# Swapping side chains on a nanobody against Cse2/CasB

The target is the type I-E CRISPR-associated protein Cse2/CasB from Sessilibacter corallicola, or possibly one domain of it: MKINIYYLTKDELGSLIDWHAKLEDRRGDRAQLRRASNPIEVVSSPAFHRFLSFMKTENPSYHSADKFPENKLMLLAIIVGLVARLKSESTVVFAKALGAGDRKYSETRFQQLLQSRDEDEFFRRMSLAIHFLKGEVSVKDMCECICKWYKEYKVPSKTHLSDQFKFQMTVNYYQLSSD

The starting binder is a nanobody of 126 residues: EVQLQASGGGLVQAGGSLRLSCAASGRGFSLLPAAWFRQAPGKEREFVTAIRATGYGTSYTDSVKGRFTISRDNAKNTVYLEMNSLKPEDTAVYYCATGRRGLPIRRIRVSEVLYWGQGTQVTVSS

In silico complex, binder last:
């Protein structure tokens, strides 16, 4: 089975959403992941390795013997660390919420987020934006944002405009699309 | 608390098809994984299939793969089991069930079920 490096399949996303729901009962793991300051600290945590075991068990596209490519491990580390900060029942679209209302996430901080140069900057700036929203963000939408950033970061020459992280975040922050 | 009511069972010829429905009442059904189990005469209740709360992901016991399809409509609080190419060994009482939030669906055991529905009889004649 071929592991998709830059996206989550529906099965991967579904199992990740189930994993996130379980964190309500796994408060030690949740706290451990929320304390991570960067993706390497996420990879080093025992909670991340319990997550990987869950994913291997729950995804039909995985063999029990499959190895994750390093880029996939990094993507999952970013996702798991950031998603651990989310509340479990939100349908809120991340960038739309950042730009909504009278007390929106500042344009300066939003622009800095868009200009993140590496995994550590992205992780830190996304963490701040999630904190501003008090964790009220859709897990699905968060995963999609992260995957778009990661693909654009790793393979910029193959990213269509409509799939670009910066384009989609900007459209949503400024409320330019109904979708 | 969730209450489940299975329906749609009946008698069918081998090779035929049936669709089972499981209607849920109570709050929070859309947050729970759902499953179908079956119990043949003289045997223990066994896992057949499950679906995640989101609908993103399903599992099937080997004997039904490619023949049975689980689906759900969370707006209607309903889970479905479409059964095709039925065989006499599929004869059983079929039960719909839920687990708690986030329960892994690949191997749901009877002890992990949170709520059971009433069974519906499926009989496949040769």
């Amino acid at each position: 089975m071929k592991i998709n490096i830059y996206y989550l399949t529906k099965d991967e996303l579904g199992s990740l959403i189930d994993w996130h729901a379980k964190l309500e009962d796994r408060r030690g793991d949740r706290a451990q992941l929320r304390r991570a300051s960067n993706p390497i600290e996420v990879v080093s945590s025992p909670a991340f390795h319990r997550f990987l075991s869950f994913m291997k068990t729950e995804n039909p596209s995985y063999h029990s013997a499959d190895k994750f490519p390093e880029n996939k491990l990094m993507l999952l580390a970013i996702i798991v660390g950031l998603v651990a900060r989310l509340k479990s029942e939100s349908t809120v679209v991340f960038a739309k919420a950042l730009g909504a209302g009278d007390r929106k996430y500042s344009e300066t901080r939003f622009q800095q987020l868009l200009q993140s140069r590496d995994e550590d900057e992205f992780f830190r700036r996304m963490s701040l934006a999630i904190h501003f929203l008090k964790g009220e963000v859709s897990v699905k939408d968060m995963c999609e944002c992260i995957c778009k950033w990661y693909k654009e970061y790793k393979v910029p020459s193959k990213t269509h405009l409509s799939d670009q992280f910066k384009f989609q975040m900007t459209v949503n922050y400024y409320q330019l699309s109904s979708d | 608390e969730v209450q489940l009511q299975a329906s749609g069972g009946g008698l069918v010829q081998a090779g035929g098809s049936l669709r089972l429905s499981c209607a849920a009442s109570g709050r929070g059904f859309s947050l729970l994984p759902a499953a179908w189990f079956r119990q043949a005469p003289g045997k223990e209740r066994e896992f057949v299939t499950a679906i995640r709360a989101t609908g993103y992901g399903t599992s099937y016991t080997d004997s039904v793969k490619g023949r049975f399809t689980i689906s759900r409509d969370n707006a209607k609080n309903t889970v479905y089991l479409e059964m095709n190419s039925l065989k006499p060994e599929d004869t059983a009482v079929y039960y719909c069930a839920t687990g708690r939030r986030g329960l892994p669906i690949r191997r749901i055991r009877v002890s992990e079920v949170l709520y059971w529905g009433q069974g519906t009889q499926v009989t496949v004649s040769s």

The site is mostly helical. From the binder's CDR2 loop, R52, T54 and Y56 lie along the target's K10 to D18 stretch. From CDR3, residues 104 to 106 gather around target E58, while R101 forms a salt bridge with target E89. Positions are counted straight along each chain, with no antibody numbering scheme.

Every structure here is computed, and every effect comes from comparing predicted interfaces rather than from measurement. Each candidate is built on the best design so far, the working design, and judged against it.

1. Would swapping R to G at position 106 help or hurt the interaction? This CDR3 arginine rests against target E58 and P60 and hydrogen-bonds to the E58 backbone. The swap is predicted to hurt badly. The candidate has no reliable placement on the target, probably because glycine removes the side chain that makes those contacts and also loosens the loop.

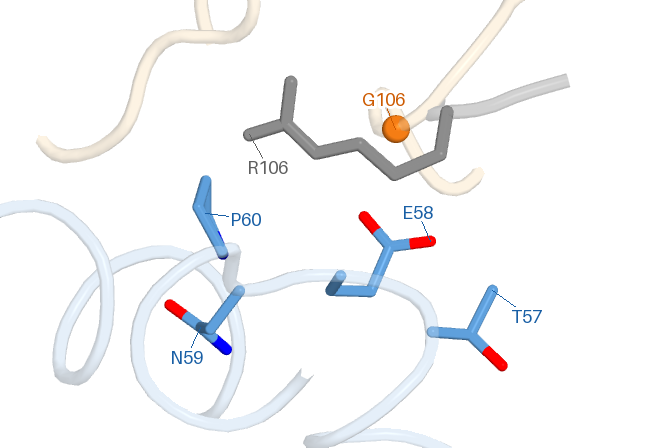
R to G at position 106 beside target E58 and P60, with the old side chain in gray, the new one in orange and target residues in blue. Throughout, dashed lines are the polar contacts of just the one model drawn; the description keeps to bonds found in a majority of the models.

2. Is R to Q at position 52, together with G to A at position 102, bad news for binding? Binder R52 lies against target G14, S15 and D18, forms salt bridges with D18 and E58, and hydrogen-bonds to the E58 backbone. Binder G102, in CDR3, grazes target D18, A21, K22 and F54. Yes, predicted binding suffers greatly, and no trustworthy arrangement emerges. Neutral glutamine cannot keep the salt bridges, which is a plausible cause, though the alanine may share the blame.

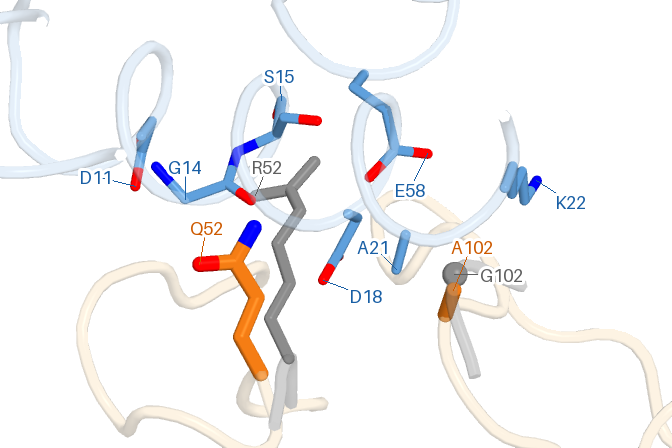
R to Q at position 52 and G to A at position 102, with target D18, A21, K22 and E58.

3. Does T to S at position 54 make a better or a worse binder? This CDR2 threonine leans on target I17. A worse one, by prediction, and its position on the target becomes uncertain. Serine keeps the hydroxyl but lacks the methyl group, which suggests that a small nonpolar contact with the isoleucine is worth having.

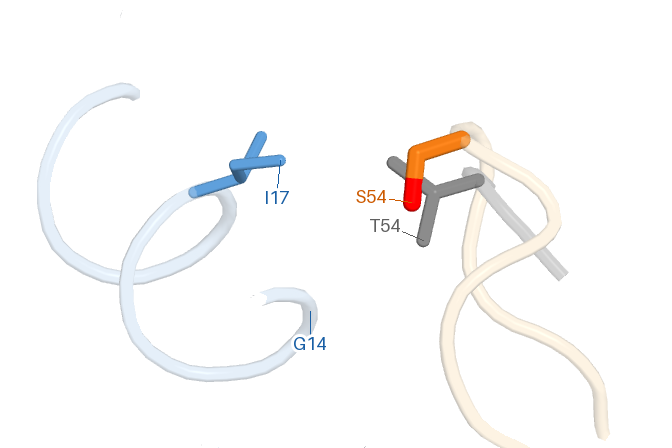
T to S at position 54, next to target G14 and I17.

4. In what direction, if any, would Y to R at position 56 move binding? The tyrosine nestles among target K10, L13, G14 and K140. Predicted binding moves sharply downward, leaving no dependable contacts to inspect. A flat ring suits the surface beside a helical glycine and the carbon stems of lysines. Arginine likely loses that fit while bringing positive charge to an already positive patch.

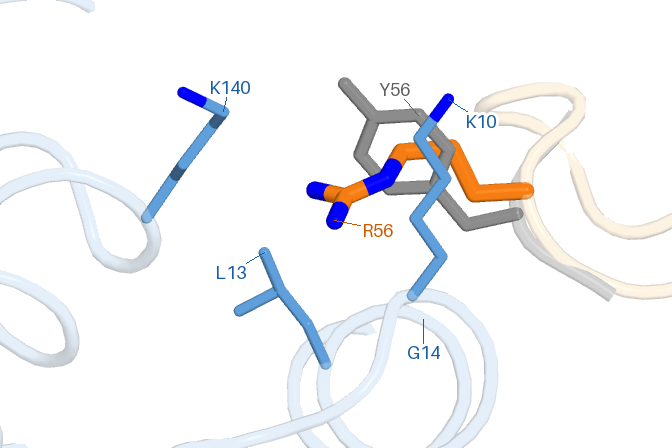
Y to R at position 56, laid onto the earlier design's pose among target K10, L13, G14 and K140.

5. Does Y to F at position 56, paired with G to L at position 102, weaken binding? The tyrosine touches target K10, L13, G14 and K140, while the glycine skims D18, A21, K22 and F54. Yes, the predicted loss is large, and the binder finds no convincing seat. Phenylalanine keeps the ring, so the missing hydroxyl may matter, or leucine may crowd the target helix. This pair cannot separate the two explanations.

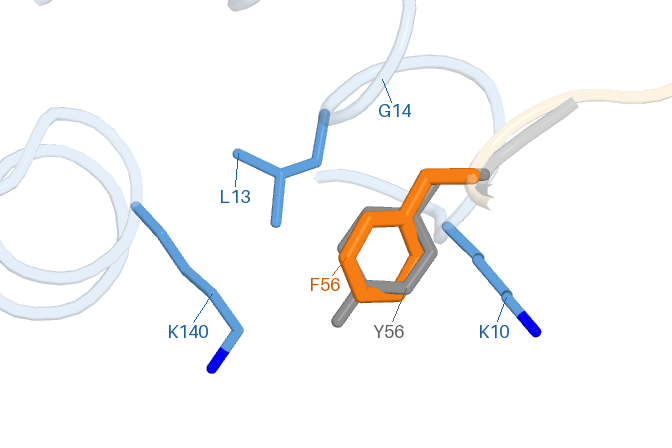
Y to F at position 56, with target K10, L13, G14 and K140.

6. Would R to E at position 52 help or hurt? The arginine spans two target acids, D18 and E58. It hurts severely in the prediction, which no longer settles on a binding geometry. Glutamate would put a negative charge between two others, so repulsion probably adds to the loss of the salt bridges.

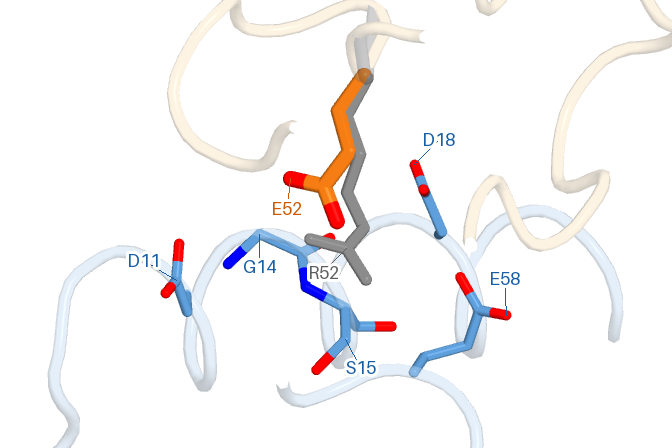
R to E at position 52, overlaid on the earlier design's pose near target G14, S15, D18 and E58.

7. Is R to P at position 106 bad news for binding? The arginine contacts target P60 and E58, including the E58 backbone. Yes, modelled binding suffers heavily, and where the nanobody sits is unclear. Proline has little reach and restricts the backbone, and either could disturb this part of CDR3. The starting sequence is still the working design.

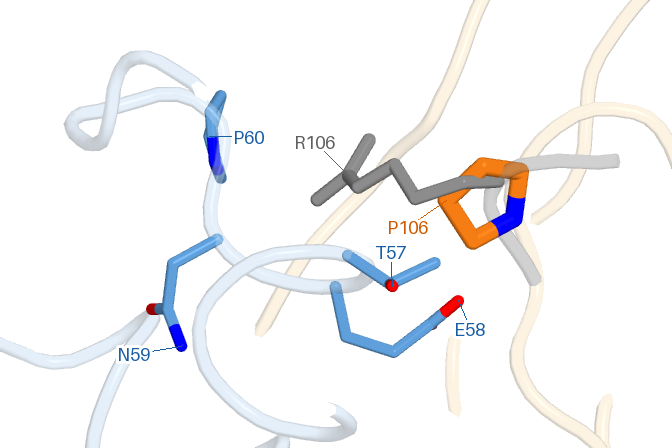
R to P at position 106, laid onto the earlier design's pose beside target T57 through P60.

8. Does L to Y at position 103 give a better or a worse binder? This CDR3 leucine only brushes target D18. The prediction is a better binder. The new tyrosine lies against target K22, and an aromatic ring is a good partner for lysine's long, positively tipped side chain. That added contact probably explains the gain, and Y103 joins the working design.

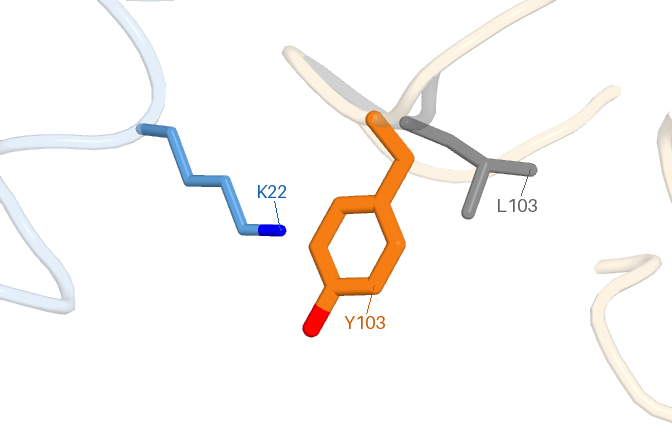
L to Y at position 103, beside target K22.

9. Which way, if at all, would Y to P at position 56 move binding? The tyrosine covers the patch formed by target K10, L13, G14 and K140. Steeply downward, according to the prediction, with no credible docked arrangement. Proline cannot cover the same surface and may also bend CDR2 out of shape.

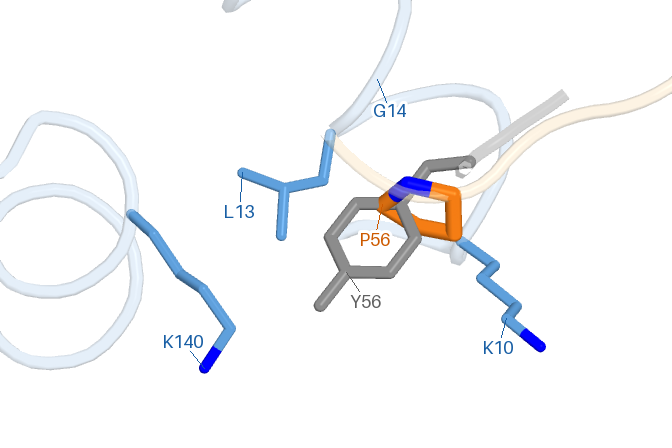
Y to P at position 56, shown with target K10, L13, G14 and K140.

10. Does Y to K at position 103, along with R to L at position 106, weaken binding? In the working design, the tyrosine meets target K22 and the arginine meets target E58. Yes, computed binding falls a long way, and the complex is too uncertain to read. A lysine facing K22 invites repulsion, and leucine may fit poorly beside the acidic E58, but neither swap is tested alone.

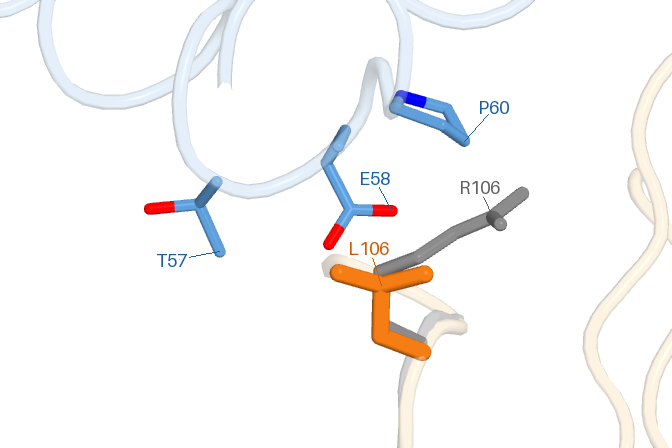
R to L at position 106, superimposed on the earlier design's pose with target T57, E58 and P60.

11. Would Y to W at position 103 plus R to N at position 106 help or hurt? The outgoing residues again rest on target K22 and E58, respectively. The pair is predicted to hurt a great deal, and no well-defined interface remains. Tryptophan could be too bulky, or asparagine too short, so this says little about whether position 103 accepts other rings.

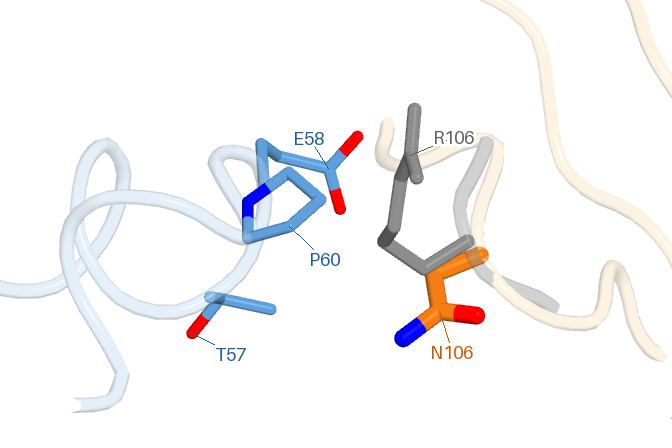
R to N at position 106, placed on the earlier design's pose near target T57, E58 and P60.

12. Is P to G at position 104 bad news for binding? This CDR3 proline presses against target F54 and E58. No, it is good news: predicted binding rises. Glycine makes only glancing contact with those same residues, so the contacts alone do not explain the gain. Removing the rigid ring may let neighboring residues settle more comfortably. The working design now carries Y103 and G104.

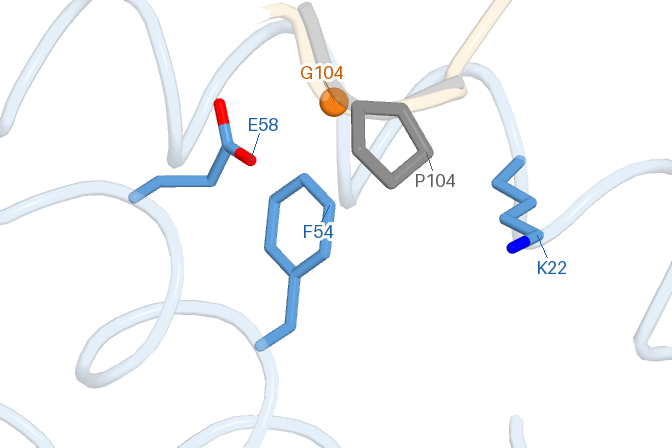
P to G at position 104, with target K22, F54 and E58.

13. Does R to Y at position 106 make this a better or a worse binder? The arginine currently lies against target E58. Neither, as predicted binding stays comparable. Tyrosine covers target E58 and P60 and hydrogen-bonds to E58 through its own backbone. Binder R52 also regains its close fit against target D18 and its hydrogen bond to the E58 backbone. A large ring can apparently stand in for arginine, so positive charge seems dispensable here. With no clear gain, the working design keeps R106.

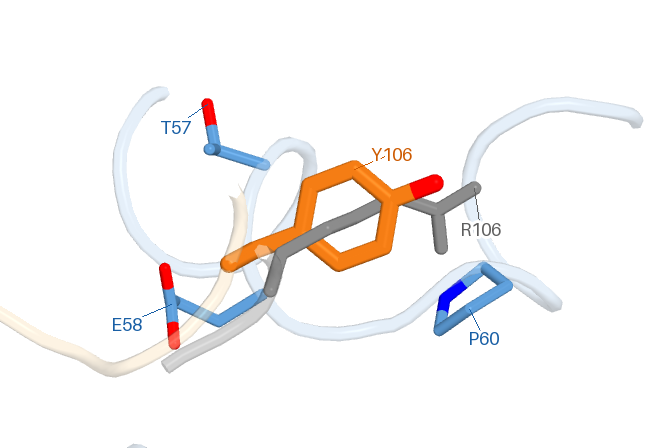
R to Y at position 106, beside target T57, E58 and P60.

14. In what direction, if any, would G to H at position 104 move binding? The glycine scarcely reaches target F54 and E58. Modelled binding moves far downward. Histidine does make contact with E58, so touching more of the target is not enough. Since glycine beats both proline and histidine here, the loop probably needs either room or backbone freedom at this position.

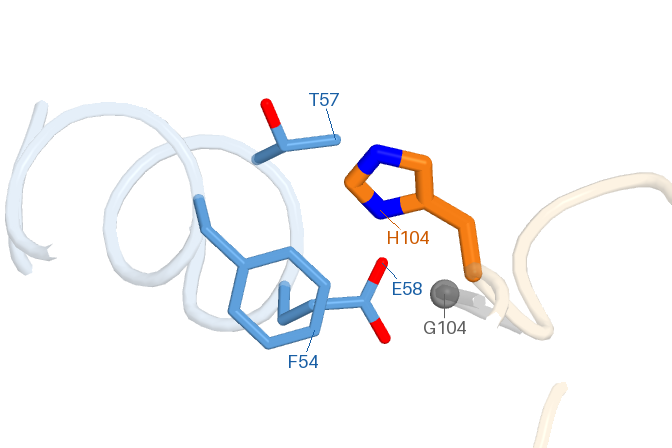
G to H at position 104, near target F54, T57 and E58.

15. Does R to P at position 106 weaken binding with Y103 and G104 in place? The arginine's partner is still target E58. Yes, the expected loss is large, and once more the binder cannot be placed with any certainty. The altered loop does not rescue proline, which probably remains too compact or too constrained for this spot.

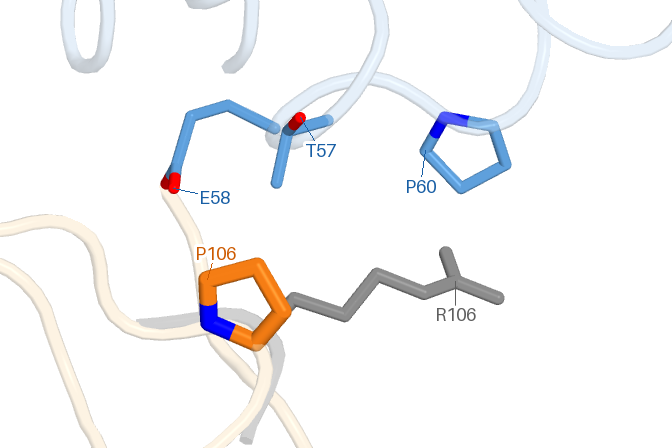
R to P at position 106, with target T57, E58 and P60.

16. Would R to Y at position 106, combined with R to G at position 107, help or hurt? Binder R106 rests on target E58, while its CDR3 neighbor R107 has no lasting contact with the target. The pair is predicted to help. Y106 lies across target E58 and P60, with a backbone hydrogen bond to E58. Binder R52 regains its hydrogen bond to the E58 backbone, and binder Y103 gains one to target D25. Because Y106 alone is neutral, G107 appears to make the difference, at least alongside that tyrosine. It has no steady target contact either, so it may act by freeing the loop. Both swaps are kept.

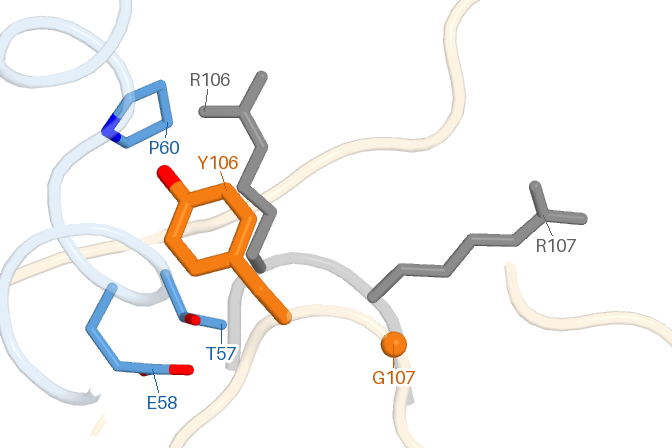
R to Y at position 106 and R to G at position 107, with target T57, E58 and P60.

The best design overall is candidate 16, which carries Y103, G104, Y106 and G107. Its modelled interface is confident, and it is predicted to bind far better than the starting nanobody.

Its sequence is: EVQLQASGGGLVQAGGSLRLSCAASGRGFSLLPAAWFRQAPGKEREFVTAIRATGYGTSYTDSVKGRFTISRDNAKNTVYLEMNSLKPEDTAVYYCATGRRGYGIYGIRVSEVLYWGQGTQVTVSS

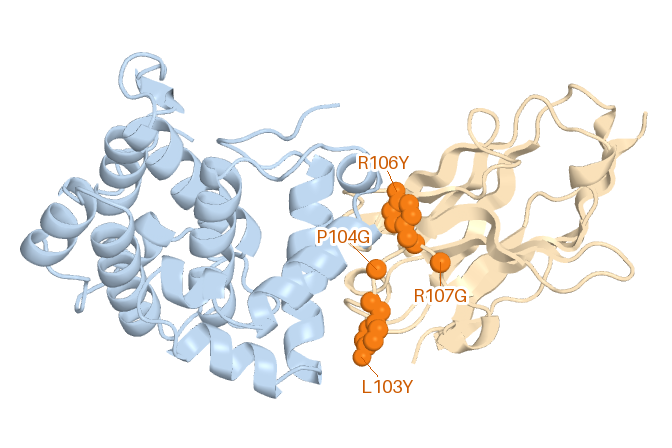
The whole final complex, with the target in pale blue, the binder in pale orange and the side chains that differ from the start as orange spheres.

So what does this target want from a binder? In CDR2, the predictions favor arginine at 52 to bridge target D18 and E58, threonine at 54 against target I17, and tyrosine at 56 on the patch of target K10, L13, G14 and K140.

In CDR3, they favor tyrosine at 103 to reach target K22 and D25, and a large side chain, tyrosine or arginine, at 106 against target E58. Glycine is favored at 104, and at 107 alongside Y106, probably because it lets the contacting residues settle. The best design also holds target E58 through the backbone of binder I105, and target E89 through binder R101 and CDR1's L31, though no swap tests those positions.

The predictions argue against an acid at 52, serine at 54, arginine or proline at 56, a bulky residue such as histidine at 104, and glycine or proline at 106. They favor keeping well-matched side chains where the binder grips the target, and small, flexible ones at 104 and 107 beside them.